Q: The target is a putative quinol monooxygenase from Pseudomonadota, with this sequence: MKNFAVVATIKIELGDRAEYVSALQAHALRCSETEPGTLEFRILVPQDDPNTVMLYELYSSAEAFQAHLEGASIAQMRAETSRFKTNLSGIICEQAN

The starting design is a 63-residue minibinder: SKEVERIAMRILRNSFGVPEEEAREIVNEMRRKVEEEEGVEDEEDMLVIFFLVFFDKYPDRLV

Folding the sequences together gives this model.
Amino acid sequence: MKNFAVVATIKIELGDRAEYVSALQAHALRCSETEPGTLEFRILVPQDDPNTVMLYELYSSAEAFQAHLEGASIAQMRAETSRFKTNLSGIICEQAN
Amino acid sequence: SKEVERIAMRILRNSFGVPEEEAREIVNEMRRKVEEEEGVEDEEDMLVIFFLVFFDKYPDRLV
């Protein structure tokens, strides 16, 4: 079975990017500790775009992504970042290699 | 499949608080896309279609 990937770009319209990245880092750590099907959660900070964060997420299956969506960590992330205004665009991919 | 539709409703309603009528519309759209797509052979394929529909409607919730 092929791994399931999400590549996302987040534009931060309200809120401090460094604080948002800190919340994402805590979220990624929780996922690594509690979600065996969340294989990678990479947070990328563009060097020339100060209000953008990019994500590379890798899941062992669609069921693993389902578990991520129902998990406690994403619920906590949403609660911790409720004061931010963001615009996320992304694409769901299969891993070719 | 009825199991994938139950999973989709559970995610929408319980995990993300989507009102029932709106959640059913999303599941109906998922069902239509499943019926239209060649090569949908198992529940994982159906789940991916649900994620595509959900991501189109609520992209900001997919971190």

Where does it sit?

A: Its first and third helices and its tail cover a site built from target helices and strands. There, the target's hydrophobic Phe4, Phe65, Leu69, Leu88 and Ile92 lie alongside its charged Glu63, Glu70 and Arg78. All structures and binding effects here are computed, not measured.

Q: What happens with the binder substitutions Glu43 to Lys and Leu52 to Lys?

A: This variant comes out ahead in the prediction and becomes the baseline. In the third helix, Glu43 has no stable partner, whereas Lys43 forms a salt bridge with target Glu63. Lys52 loses most of leucine's packing against target Ile92. The charge pairing probably helps, though neither substitution is tested alone.

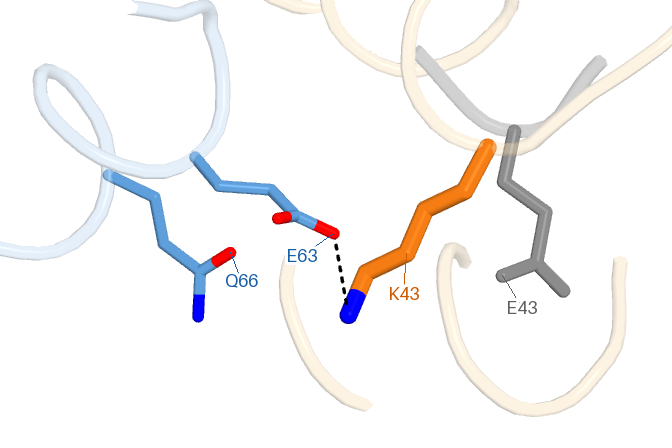
Glu43 to Lys, with the old side chain gray, the new one orange, and target Glu63 and Gln66 blue. In every panel, a dashed line is a polar contact in that particular model; the text goes by what most predictions agree on, which may be fewer bonds.

Q: And Phe16 to His with Val48 to Ala?

A: The modelled interface deteriorates sharply. Phe16 only grazes target Arg78, while histidine reaches target Ile74 and the Leu69 backbone. However, alanine largely gives up valine's contact with target Phe4, and binder Ser15 loses its hydrogen bonds. These losses may outweigh the gains.

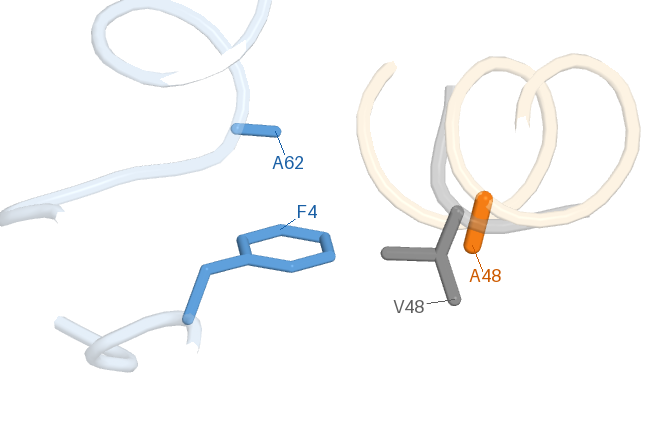
Val48 to Ala, beside target Phe4 and Ala62.

Q: What about Ser15 to Val alone?

A: It is predicted to diminish binding. This first-helix serine hydrogen-bonds to the target's Leu69 backbone and, through its own backbone, to target Arg78. Valine keeps neither bond, suggesting that a small polar residue fits better.

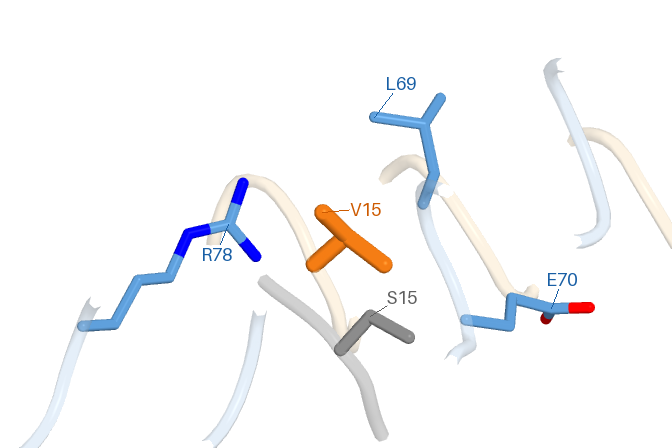
Ser15 to Val, near target Leu69, Glu70 and Arg78.

Q: How do Ile7 to Leu and Lys43 to Arg fare?

A: They come out far behind in the prediction. Leucine still meets target Gln66, and arginine keeps the salt bridge to target Glu63, though without lysine's packing. The binder's tail loses hydrogen bonds to target Thr86 and His27, but the local contacts hardly explain so large a drop.

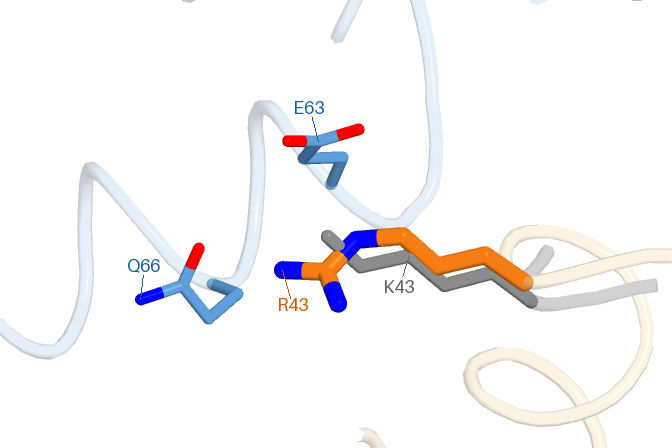
Lys43 to Arg, with target Glu63 and Gln66.

Q: Suppose Lys43 goes to Tyr and Asp60 to Met?

A: That is predicted to be very damaging. Tyrosine rests against target Glu63 but cannot pair with its charge. In the tail, Asp60 hydrogen-bonds to target Thr86 and the Leu88 backbone, while nonpolar methionine merely brushes that strand. Either loss could be responsible.

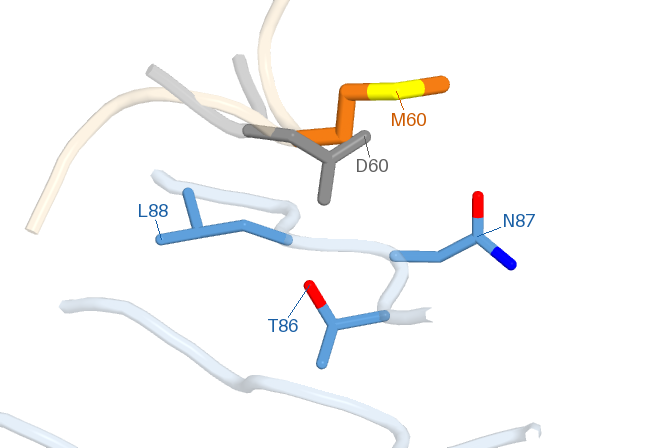
Asp60 to Met, beside target Thr86, Asn87 and Leu88.

Q: What of Phe16 to Leu with Val63 to Ile?

A: The modelled interface deteriorates. Position 16 stays in faint contact with target Arg78. At the binder's tip, isoleucine keeps the backbone bonds to target His27 and His68 but trades target Met77 for Phe41 and Leu88. Its extra bulk may shift the tail, since Asp60 loses its bond to target Thr86.

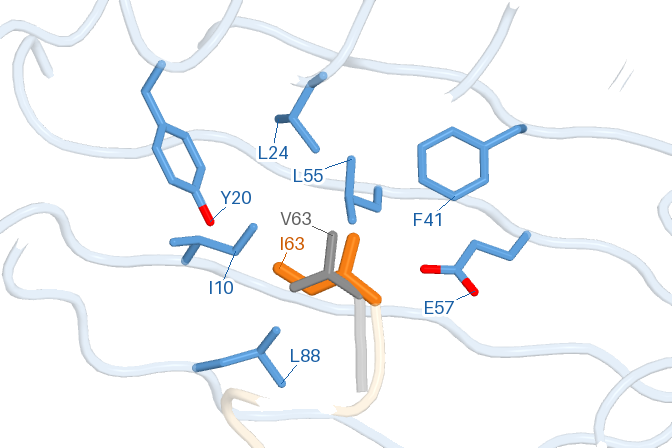
Val63 to Ile, among target residues including Phe41, Leu55 and Leu88.

Q: And Asp42 to Asn with Lys43 to Glu?

A: This pair falls behind the baseline in the prediction. Loop position 42 has no lasting target contact either way. Restoring Glu43 removes the salt bridge and puts a negative charge near target Glu63, a plausible cause.

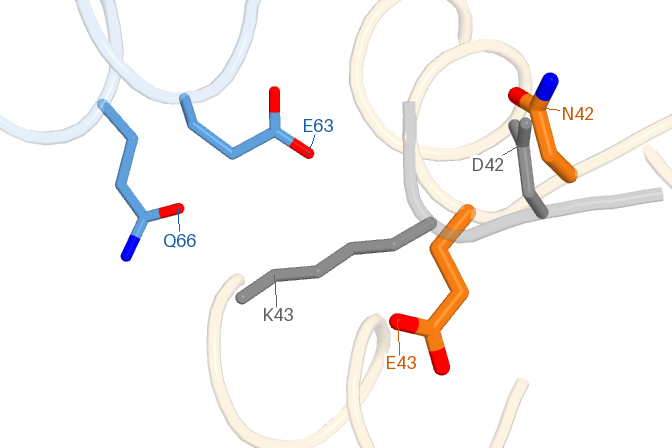
Lys43 to Glu and Asp42 to Asn, with target Glu63 and Gln66.

Q: What do Phe16 to Gly and Val63 to Gln do?

A: They are predicted to diminish binding. Glutamine adds a hydrogen bond to target Tyr20 and meets target Leu88, but loses valine's contact with target Met77. Glycine gives up the light touch on target Arg78 and may loosen the first helix.

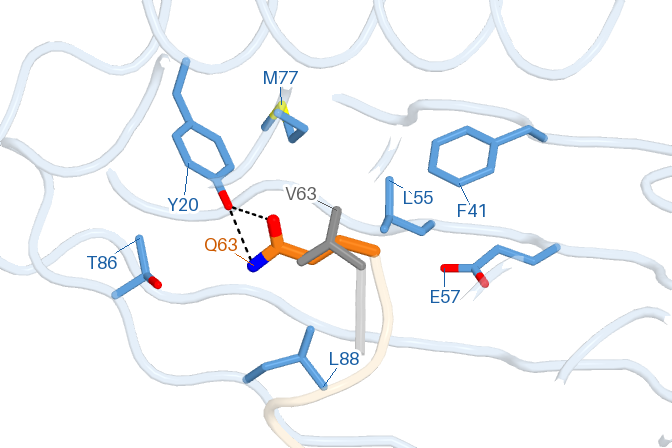
Val63 to Gln, among target residues including Tyr20, Met77 and Leu88.

Q: How about Phe54 to Leu?

A: It is predicted to boost binding and joins the baseline. In the third helix, leucine makes less contact with target Leu69 than phenylalanine does, while binder Asp60 gains a hydrogen bond to the target's Asn87 backbone. Perhaps the smaller side chain lets the tail settle.

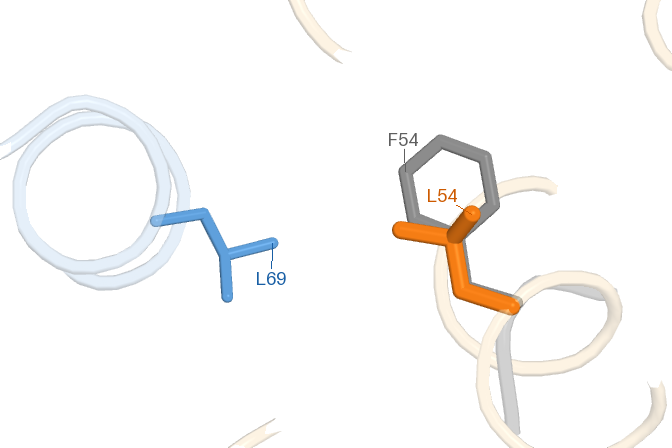
Phe54 to Leu, beside target Leu69.

Q: What follows from Arg10 to Phe with Phe16 to Tyr?

A: The modelled interface deteriorates greatly. Tyrosine gains a hydrogen bond to target Arg78, but uncharged Phe10 cannot replace the first helix's salt bridge to target Glu70. Binder Asp60 also loses its hold on target Thr86 and Asn87.

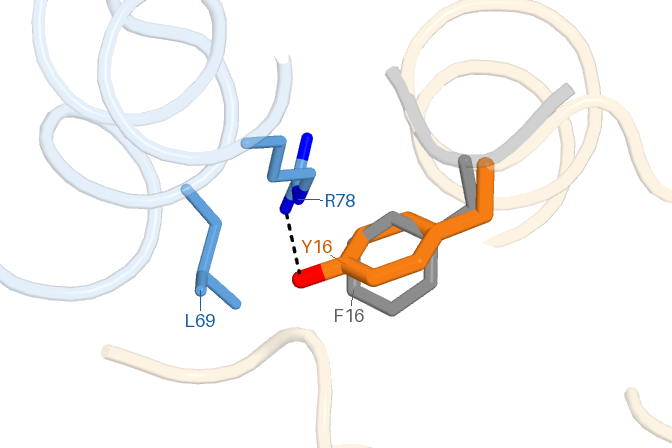
Phe16 to Tyr, near target Leu69 and Arg78.

Q: And Arg10 to Lys with Pro59 to Ala?

A: The prediction puts this variant far behind. Lysine keeps the charge yet scarcely reaches target Glu70, so arginine's length and forked tip may matter. Alanine contacts target Leu88 as proline does, but may leave the tail more flexible, and Asp60 again loses bonds to target Thr86 and Asn87.

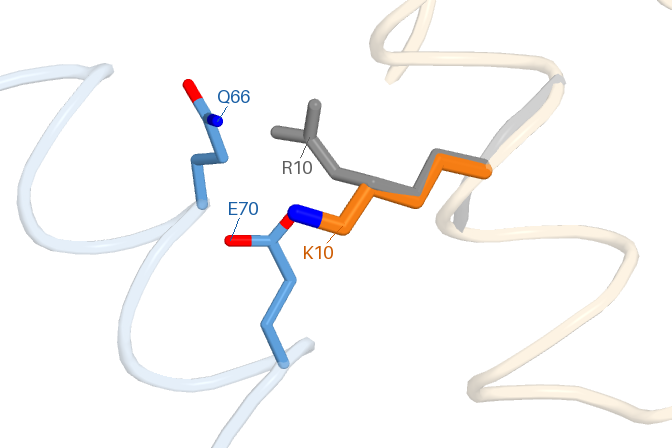
Arg10 to Lys, with target Gln66 and Glu70.

Q: What about Phe16 to Leu with Lys57 to Tyr?

A: The modelled interface improves, and both enter the baseline. Position 16 still only skims target Arg78, and neither residue at third-helix position 57 steadily contacts the target. The effect may be indirect: binder Ser15 gains a hydrogen bond to target Arg78, while Lys52 and Asp60 settle against target Ile92 and Leu88, respectively. Leu16 also appears in an earlier variant that falls behind, so it cannot take the credit alone.

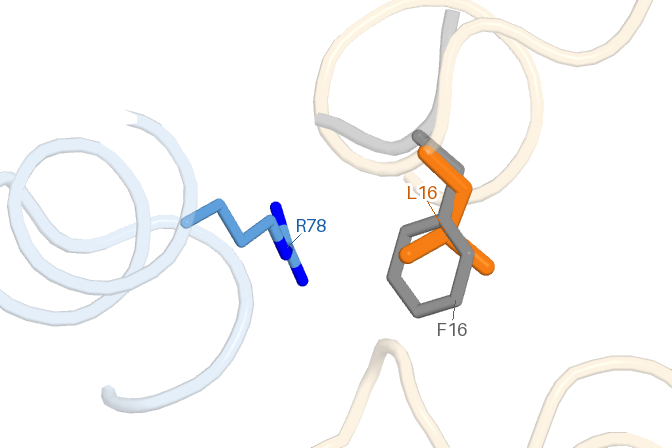
Phe16 to Leu, beside target Arg78.

Q: How do Ile7 to Leu and Phe55 to Leu compare?

A: They are predicted to be damaging. Position 7 keeps its contact with target Gln66. From the third helix, Phe55 spans target Val6, Phe65, Leu88, Gly90 and Ile92, whereas leucine reaches only Gly90 and Ile92, probably underfilling this hydrophobic patch.

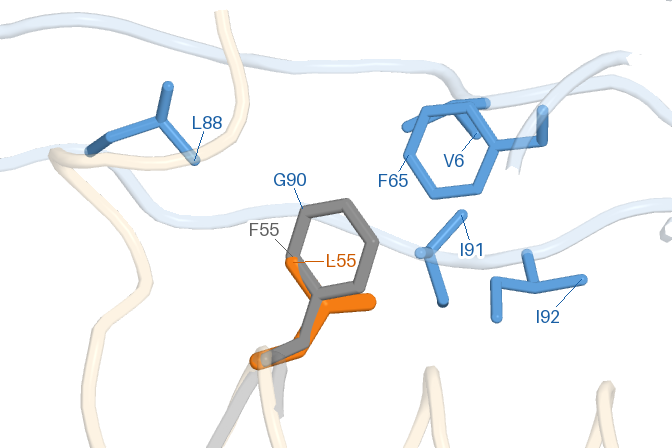
Phe55 to Leu, among target Val6, Phe65, Leu88, Gly90, Ile91 and Ile92.

Q: And Lys43 to Gln with Leu47 to Val?

A: This variant comes out behind in the prediction. Lys43 only brushes target Glu63 in this baseline, so glutamine has little contact to lose. Leu47 lies against target Ala62 and Glu63, and the shorter valine reaches neither, which may matter more.

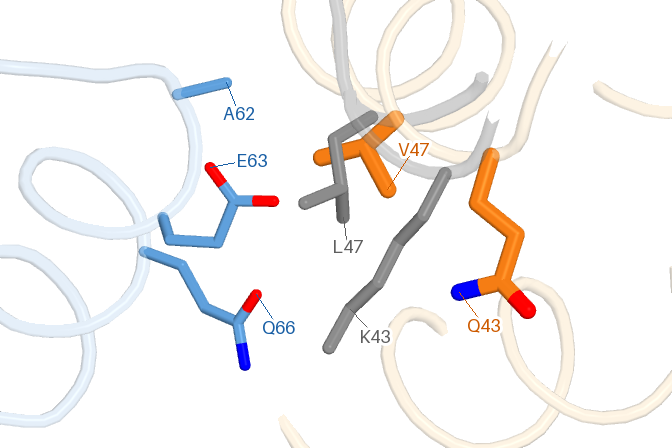
Leu47 to Val and Lys43 to Gln, with target Ala62, Glu63 and Gln66.

Q: What does Pro59 to Tyr do?

A: It is predicted to diminish binding severely. Proline's packing against target Leu88 mostly disappears, and despite new contacts elsewhere, neighbouring Asp60 loses its bonds to the target's Asn87 and Leu88 backbone. Compact, rigid proline probably helps position the tail.

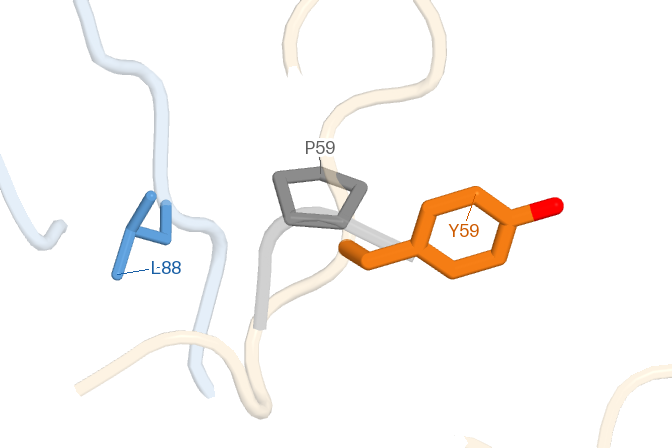
Pro59 to Tyr, beside target Leu88.

Q: What happens with Ile11 to Arg and Asp60 to Ile?

A: The modelled interface deteriorates steeply. Arg11 turns isoleucine's packing against target Glu70 into a salt bridge, but binder Arg10 loses its own bridge to that residue. Isoleucine's side chain cannot reproduce Asp60's hydrogen bonds along target Thr86, Asn87 and Leu88.

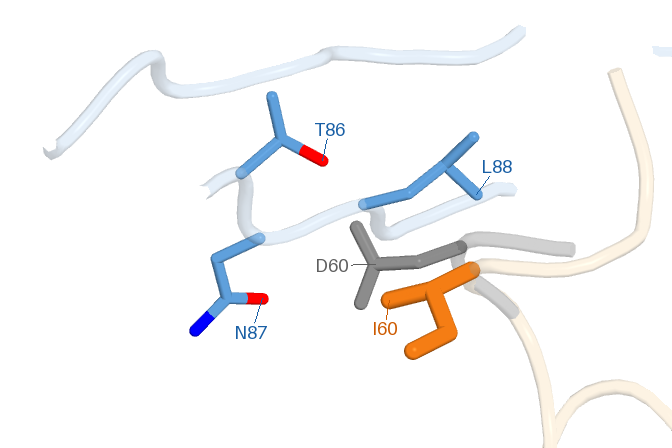
Asp60 to Ile, near target Thr86, Asn87 and Leu88.

Q: Which design is best overall?

A: The one carrying Phe16 to Leu, Glu43 to Lys, Leu52 to Lys, Phe54 to Leu and Lys57 to Tyr. It comes out far ahead of the start in the prediction, with a confidently modelled interface: SKEVERIAMRILRNSLGVPEEEAREIVNEMRRKVEEEEGVEDKEDMLVIFFKVLFDYYPDRLV

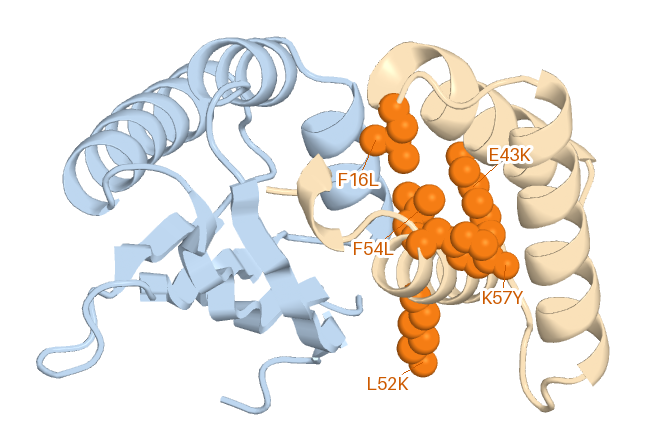
The final complex, with the target pale blue, the binder pale orange and the substituted side chains as orange spheres.

Q: So what does this target want from a binder?

A: The predictions favor a hydrophobic third-helix face, with Leu47, Val48 and the aromatic Phe51 and Phe55, although Phe51 is never varied. At position 54 they prefer leucine to phenylalanine.

Around that face, they favor specific polar partners: Arg10 for target Glu70, Ser15 for target Leu69 and Arg78, and Asp60 for the target strand from Thr86 to Leu88. Pro59 and Val63 appear to suit the tail, and lysine is the preferred residue at 43, near target Glu63.

They argue against shrinking positions 47, 48 or 55, placing an acid at 43, enlarging 59 or 63, or making 15 or 60 nonpolar, though much of this rests on paired substitutions. A new contact seldom pays in these models if the tail's hydrogen bonds are lost along the way.